The target is a carboxypeptidase regulatory-like domain-containing protein from Gimesia.

Target sequence: MTDWYHRRFGNRLLSELCLLMTACCLSSCSSQEAGPTLVPVSGMVRVNGEPLPKVGISFRPDAEQGNTAPYQPGGAADDTGKYELIAAAKNGAPPGWYKVVVFPYTPPPGSGAPKVKLPTFDKKYSDPATTELRIEVKADAPPGAYDLELK

Starting minibinder sequence: SEERREEMKKKFRKKLKSYAKYLKKTKEQSIENFDVYYFQARKSFKKVLDAETLEELYKQVKKEIFQ

Structure prediction before any mutation:
């Protein structure tokens, strides 16, 4: 009688169940926020001044700079190094500061030999904890405001 | 046409799943590489499929393979 009580229903189990229920509710409430106005974002990606084609791009909201946007805008550079951001199936990104991460492109098997050897870049740009790329998304940005220069 | 649209949806889903299974087999940055591939591959399908459909298929495959 007493042994099953100590094994199964300690204060920690009840606390853990309550925490799980609360976490689910918070996540659902956060996902119900109305979408902010999106600012069109496009630019060029370069490494050491050379175009960096095909790479993936992710804008990570910088909460330390007050950006609490519920989206992580993303895109991919074309063969010329030009990219456009998409958030929740719409072009653009919410205004605010972002840490920018860049990921190399890995072609699918059977797509043939790569037509052009793609430039490499420092792995620090692929990690939100180490990337030095910072961009403020805002309306009426000047030309080139969203260009990404990797070193 | 609806028939062409449904054919393109199946083709895109199959393309995404094939690559996702390949990435999972190699086990190197699979989710990030899948995201990059999606953003590249969707460019050619936008002529027939709208952006919401493309994103829905992407999310479905991502959840199915990398869950």
């Amino acid at each position: 009688m007493t042994d099953w009580y100590h094994r199964r229903f300690g204060n920690r189990l009840l606390s853990e169940l309550c925490l799980l229920m609360t976490a689910c509710c918070l996540s659902s409430c956060s996902s119900q926020e109305a979408g902010p106005t999106l600012v069109p974002v496009s630019g060029m990606v370069r490494v050491n001044g050379e175009p960096l084609p095909k790479v993936g791009i992710s804008f990570r909201p910088d909460a330390e700079q007050g950006n609490t946007a519920p989206y992580q805008p993303g895109g991919a550079a074309d063969d010329t190094g030009k990219y456009e951001l998409i958030a929740a199936a719409k072009n653009g990104a919410p205004p605010g500061w972002y840490k920018v991460v860049v990921f190399p492109y890995t072609p699918p098997p059977g797509s043939g030999a790569p037509k052009v050897k793609l430039p490499t870049f420092d792995k620090k740009y692929s990690d939100p904890a180490t990337t030095e790329l910072r961009i403020e998304v805002k309306a009426d940005a000047p030309p080139g405001a969203y260009d990404l220069e990797l070193k | 046409s609806e028939e062409r649209r449904e054919e393109m949806k199946k083709k895109f889903r199959k393309k995404l799943k094939s690559y996702a299974k390949y990435l999972k087999k190699t086990k190197e940055q699979s989710i990030e590489n899948f995201d990059v591939y999606y953003f590249q591959a969707r460019k050619s399908f936008k002529k027939v499929l709208d952006a919401e459909t493309l994103e829905e298929l992407y999310k479905q495959v991502k959840k199915e393979i990398f869950q």

All structures and binding effects here are model predictions, and experiments might show something different.

The first round swaps the binder's Asn33 to Gln, Asp50 to Ser and Lys59 to Gln, and the variant is predicted to be strongly affinity-enhancing. On helix 2, Asn33 only grazes the target's loop at Pro104 and Thr106, whereas Gln, one methylene longer, hydrogen-bonds to Thr106. Positions 50 and 59 make no lasting contact before or after, and the binder's Glu55 loses a hydrogen bond to the backbone of target Ala89. The extra reach at 33 is the likeliest explanation, though the swaps are not separated. This becomes the template, the design on which further swaps are made.

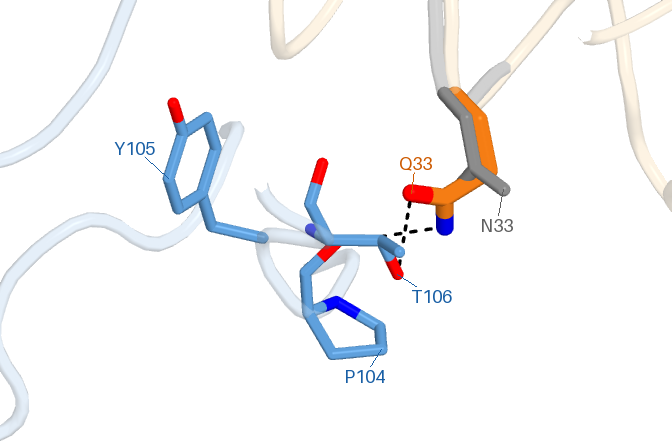
Asn33 to Gln beside target Pro104, Tyr105 and Thr106, with the old side chain gray, the new one orange and the target's residues blue. Throughout, dashed lines are the polar contacts of just the one model drawn; the text counts only contacts that most of the models share.

With Asp35 to Ala, the binder is predicted to underperform the template by a wide margin. Asp35, on helix 2, has no persistent contact with the target, yet the variant cannot be placed reliably. The contacts do not explain this, and the template stands.

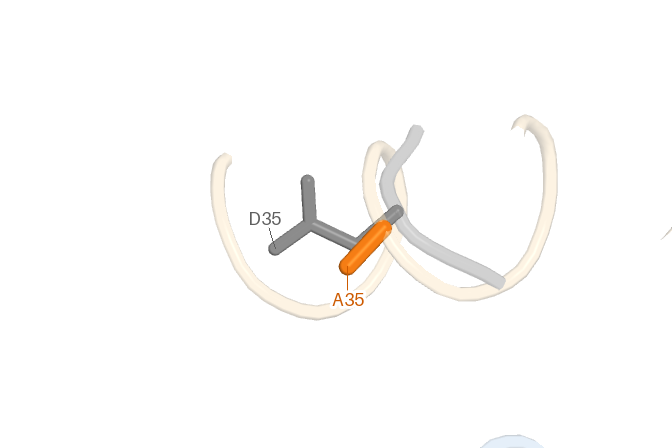
Asp35 to Ala, with no target residue near enough to be drawn.

Introduce Gln40 to Trp, Ala51 to Met and Glu55 to Ile, and what you get is a steep decline in predicted binding. The binder's Gln40, on helix 2, hydrogen-bonds to the backbone of target Lys54 and Ala77 while lying against Lys54, Ala76 and Tyr105. An indole cannot reproduce an amide's compact pairing of donor and acceptor. On helix 3, Ala51 touches target Ala89, and Glu55 touches both Ala88 and Ala89. No convincing complex emerges, and any of the swaps could be responsible.

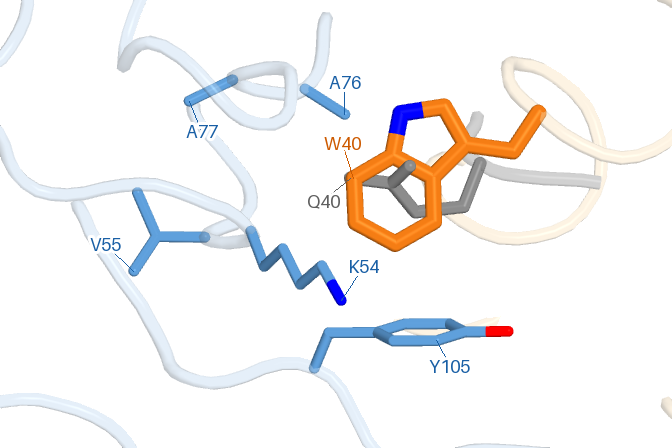
Gln40 to Trp among target Lys54, Val55, Ala76, Ala77 and Tyr105.

The variant carrying Tyr19 to Asp, Gln33 to Phe and Gln40 to Met is predicted to be sharply affinity-lowering. In the template, Tyr19 of helix 1 hydrogen-bonds to the backbone of target Thr106 and rests on Pro108 and Pro109. Asp has neither that reach nor a ring, while Phe33 and Met40 lack the amides that bonded to the target. Losing so much polar anchoring at once could well be why the binding mode becomes uncertain.

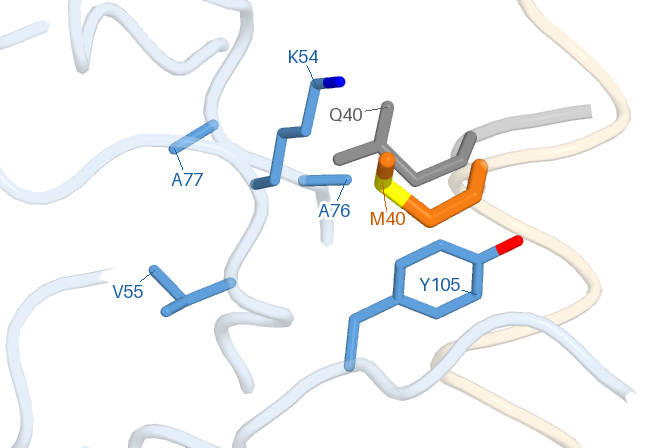
Gln40 to Met, shown with target Lys54, Val55, Ala76, Ala77 and Tyr105.

Taking Lys27 to Glu, Gln33 to Lys and Gln40 to Lys leaves the binder far behind the template in the prediction. Lys27, in a binder loop, only brushes target Thr106. The other swaps replace hydrogen-bonding amides with cations that can donate but not accept, and one falls beside the target's own Lys54. Repulsion is plausible, but without a trustworthy docked structure it remains a guess.

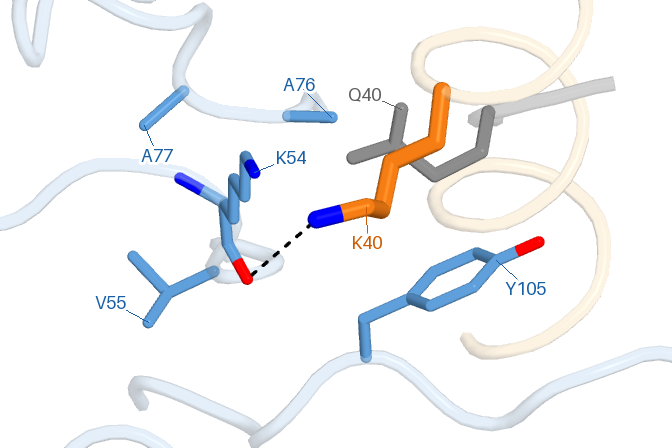
Gln40 to Lys near target Lys54, Val55, Ala76, Ala77 and Tyr105.

Swap Tyr22 to Trp and you get a clear improvement in predicted binding. From helix 1, the tyrosine touches only target Pro109, while the indole spans Thr106 and Pro109, and the binder's Tyr19 gives up its own contact with Pro109. Proline rings sit well against aromatic faces, so the broader ring probably covers this loop better. Trp22 joins the template.

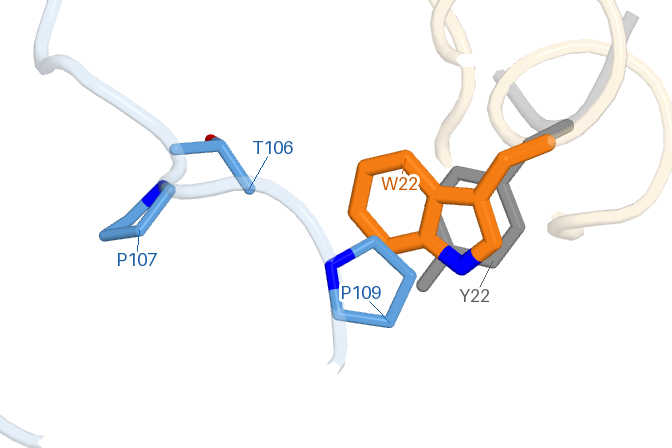
Tyr22 to Trp alongside target Thr106, Pro107 and Pro109.

Phe39 to Glu comes out as severely affinity-lowering in the model. The binder's Phe39, on helix 2, lies over target Gly74, Gly75, Ala76 and Ile86. Glycines leave a strand's backbone exposed, making a flat floor for a ring, with Ile86 offering a nonpolar edge. A carboxylate would cover this poorly and be costly to bury, which likely explains why the variant finds no dependable position.

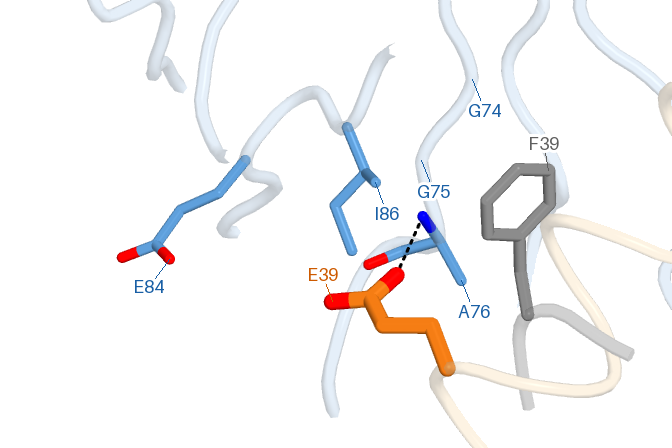
Phe39 to Glu with target Gly74, Gly75, Ala76, Glu84 and Ile86.

Given Tyr19 to Ser, Arg42 to Tyr and Glu55 to Asp, the binder is expected to fall well short of the template. Ser19 no longer reaches target Thr106 or Pro108. On helix 2, Tyr42 keeps the arginine's contact with target Ile86, and the shorter Asp55 holds Ala89 but not Ala88. The binder shifts, and its Trp22, Val36 and Gln40 lose their packing against target Thr106, Tyr105 and Lys54 respectively. The damage spreads across the interface and cannot be assigned to one swap.

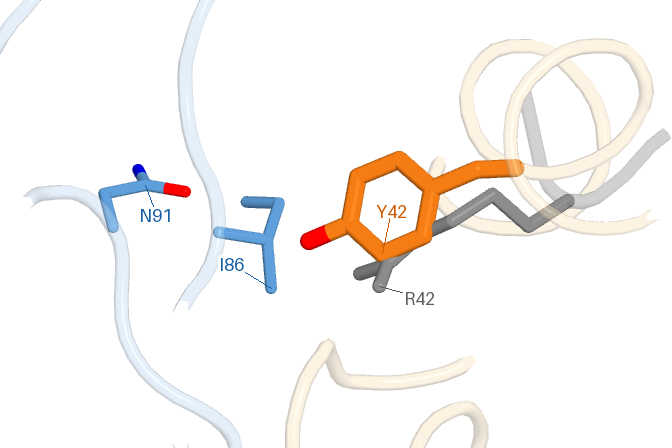
Arg42 to Tyr next to target Ile86 and Asn91.

Combine Trp22 to Tyr, Phe39 to Tyr and Gln40 to Glu, and predicted binding drops heavily. The first swap undoes the earlier gain on the proline-rich loop. The others look conservative, but Tyr39 brings a hydroxyl to a largely nonpolar patch, and Glu40 lacks the amide NH2 that can donate to backbone carbonyls. The model cannot settle on a complex, so these remain suspicions.

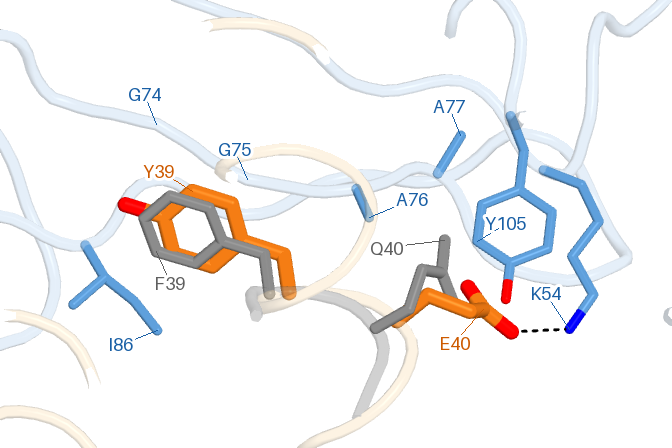
Gln40 to Glu and Phe39 to Tyr against target Lys54, Gly74, Gly75, Ala76, Ala77, Ile86 and Tyr105.

The variant with Gln33 to Glu, Tyr37 to Phe and Phe39 to Met is computed to be strongly affinity-lowering. Position 33 gains a charge where it bonded to target Thr106. Tyr37, on helix 2 against target Pro108, loses just its hydroxyl. Met39 stays hydrophobic but offers no flat face to the target's glycines. No reliable arrangement is found, and the contributions cannot be separated.

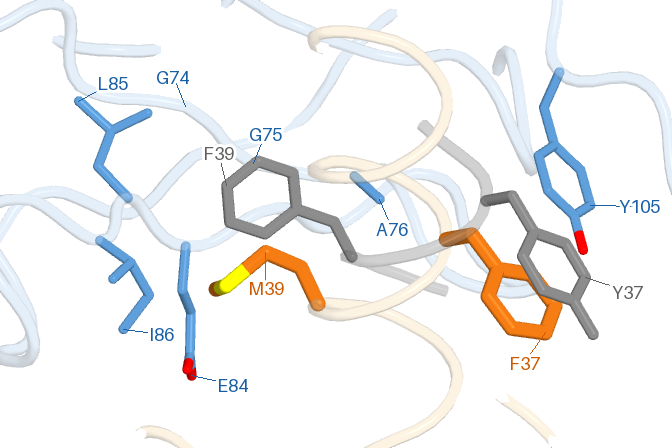
Phe39 to Met and Tyr37 to Phe with target Gly74, Gly75, Ala76, Glu84, Leu85, Ile86 and Tyr105.

With Arg42 to Leu alone, the modelled binder greatly underperforms the template. Leucine might seem a natural partner for target Ile86, but it makes only glancing contact where arginine lay against it. The binder's Phe39 also loses target Ala76, and Gln40 loses both its packing on Lys54 and its hydrogen bond to the Ala77 backbone. Arginine's long, flexible side chain may help seat helix 2 in a way that leucine's cannot.

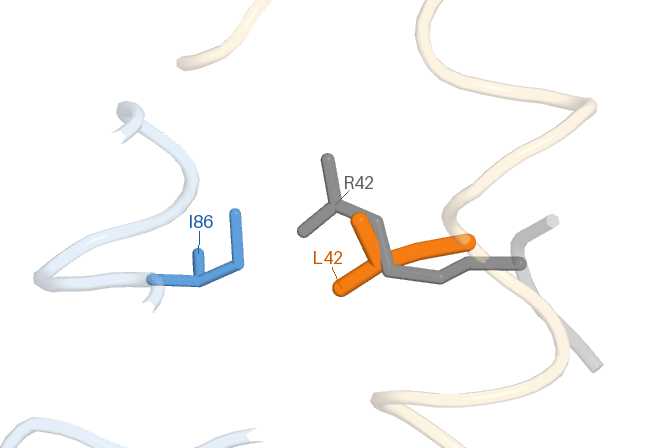
Arg42 to Leu beside target Ile86.

Introduce Lys15 to Leu, Phe39 to Pro and Lys63 to Gln, and the result is a large predicted loss of binding. Neither lysine, on helices 1 and 3, has a regular partner on the target. Proline removes the ring from the glycine patch and is liable to kink helix 2, making it the main suspect for the lack of a credible complex.

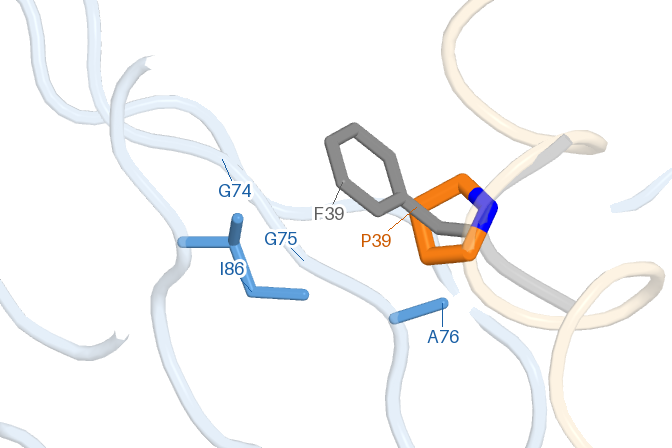
Phe39 to Pro, laid onto the earlier design's pose, with target Gly74, Gly75, Ala76 and Ile86.

Glu55 to Ala is predicted to be markedly affinity-lowering. Alanine still touches target Ala89 but not Ala88, and the binder moves, with its Gln33 picking up a hydrogen bond to the backbone of target Pro104. Asp55 also appeared in a shifted complex, so a longer side chain here may help position helix 3, although the small change in contacts hardly explains so large an effect.

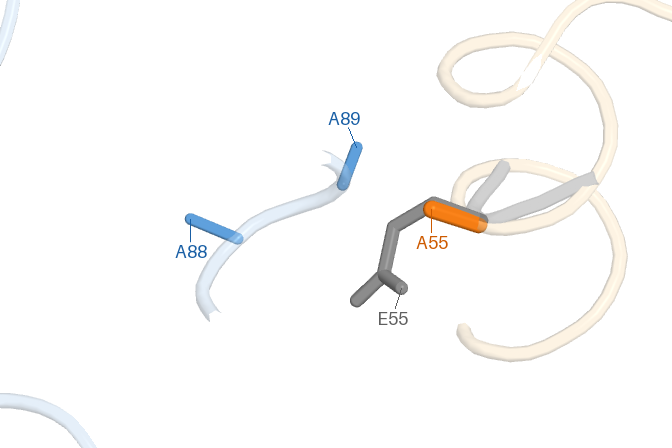
Glu55 to Ala near target Ala88 and Ala89.

Carrying Glu3 to Lys, Gln40 to Glu and Gln59 to Lys, the binder trails the template badly in the prediction. Its placement is uncertain, but of these positions only 40 engages the target in the template. That points again to the lost amide, and suggests that a negative charge near target Lys54 is no substitute, though the more distant charge changes could contribute.

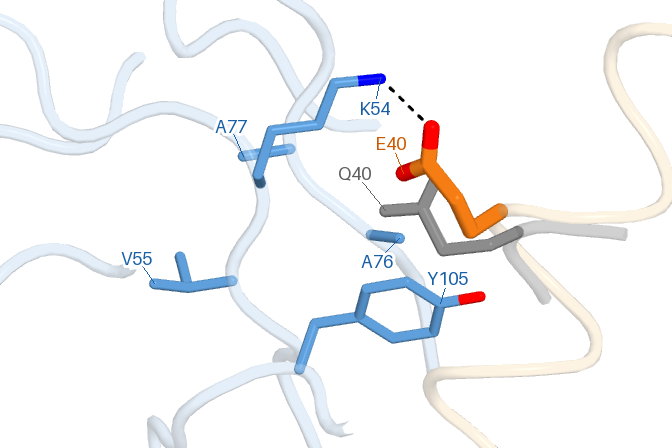
Gln40 to Glu amid target Lys54, Val55, Ala76, Ala77 and Tyr105.

Make Tyr37 to Ile, Gln40 to Asp and Arg42 to Tyr together, and you get a major decline in computed binding. Ile37 and Tyr42 retain contact with target Pro108 and Ile86, and Asp40 forms a salt bridge with Lys54 while still touching Tyr105. However, the hydrogen bonds from position 40 to the target backbone vanish, as does the one from the binder's Lys43 to the Ala76 backbone. The ion pair seems a poor exchange for that network, though the other swaps may share the blame.

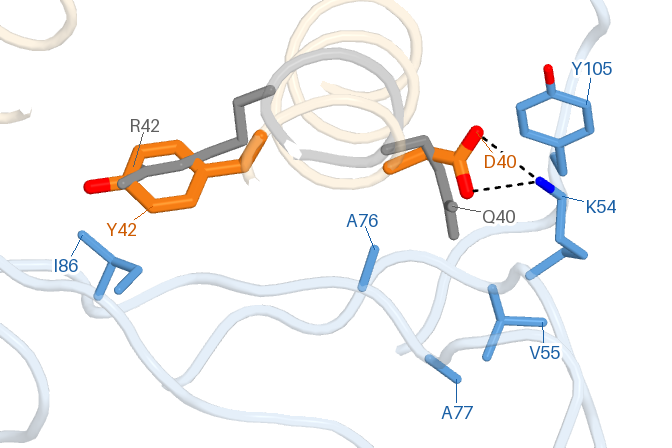
Gln40 to Asp and Arg42 to Tyr with target Lys54, Val55, Ala76, Ala77, Ile86 and Tyr105.

The set Glu32 to Leu, Tyr37 to Ile and Phe39 to Ser is modelled as heavily affinity-lowering. Glu32, on helix 2, leans on target Phe103, which leucine could in principle also do, and Ile37 has already proved able to reach Pro108. Serine would leave the glycine patch largely uncovered, so it is the likeliest reason that no well-defined complex appears.

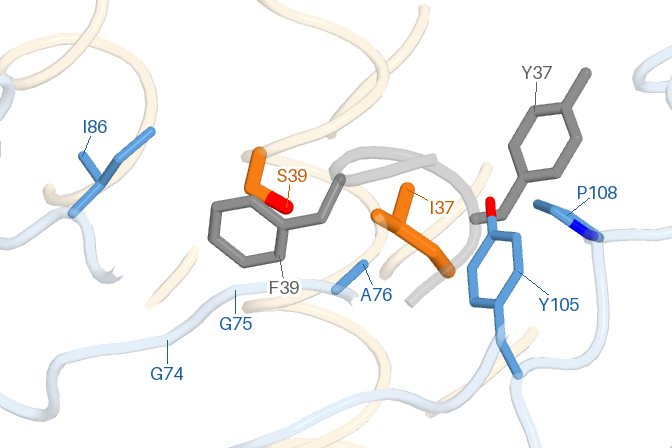
Phe39 to Ser and Tyr37 to Ile with target Gly74, Gly75, Ala76, Ile86, Tyr105 and Pro108.

With Gln33 to Met, the binder is expected to perform far below the template. Methionine still reaches target Thr106, but simple packing replaces the hydrogen bond. Since the side chains are similar in size, this suggests that the loop needs a polar partner here.

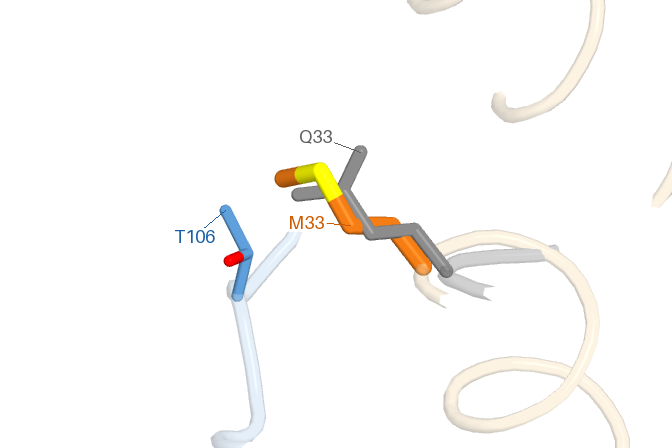
Gln33 to Met beside target Thr106.

Introduce Glu32 to Asp, Asp35 to Ala and Tyr37 to Gln, and what you get is a clear improvement in predicted binding. Asp32 keeps target Phe103 and adds a salt bridge with Arg60. Gln37 keeps Pro108, adds Tyr105 and hydrogen-bonds to the backbone of Thr106, while the binder's Tyr19 and Gln33 lose their bonds to that residue. The binder's Trp22 spreads onto target Pro107 and Pro108, and its Gln29 bonds to the backbone of target Ser126. Ala35 still makes no lasting contact, yet a swap that was very damaging alone is tolerated in this company. The new interactions at 32 and 37 plausibly drive the gain, but neither is isolated. All three swaps are kept.

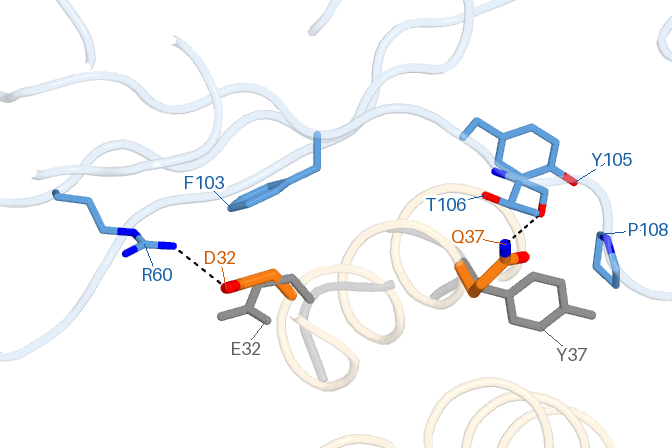
Tyr37 to Gln and Glu32 to Asp with target Arg60, Phe103, Tyr105, Thr106 and Pro108.

That template is the best design of the run, with a confidently modelled interface and predicted binding far better than the start's. It carries Trp22, Asp32, Gln33, Ala35, Gln37, Ser50 and Gln59.

Final sequence: SEERREEMKKKFRKKLKSYAKWLKKTKEQSIDQFAVQYFQARKSFKKVLSAETLEELYQQVKKEIFQ

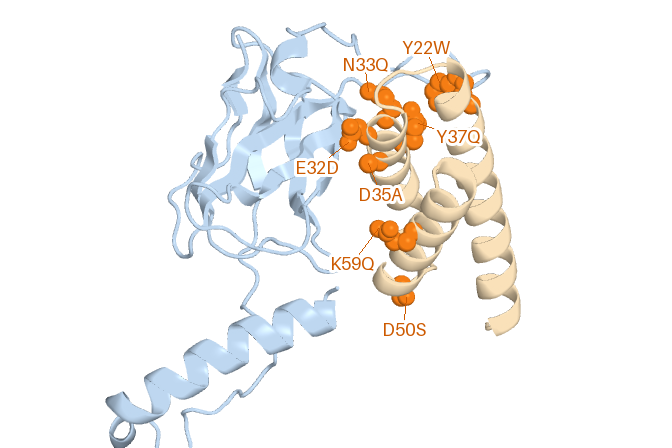
The whole final complex, with the target pale blue, the binder pale orange and side chains that differ from the start as orange spheres.

Against this target, the predictions favor a binder whose helix 2 lays a flat, nonpolar ring, Phe39, across target Gly74 to Ala76 and Ile86, with Gln40 beside it bonding to the backbone of Lys54 and Ala77. Every variant altering either position fares much worse, although only Phe39 to Glu is tested alone. The binder's Val36 supports this core against target Gly56 and Tyr105, as do the long side chains of Arg42 at Ile86 and Lys43 at Ala76.

Along the target's Pro104 to Pro109 loop, the predictions favor aromatics for the prolines, Trp22 and Tyr19, and neutral amides for the backbone, with Gln33 ending up bonded to Pro104 and Gln37 to Thr106. A short acid at binder position 32 suits target Arg60, and Ala51 and Glu55 meet target Ala89. They argue against charge or loss of the ring at 39, replacing the amide at 40, a hydrophobic residue at 33, leucine at 42 and shortening 55. Even a position with no lasting contact, such as 35, needs care, because its predicted effect depends on the swaps around it.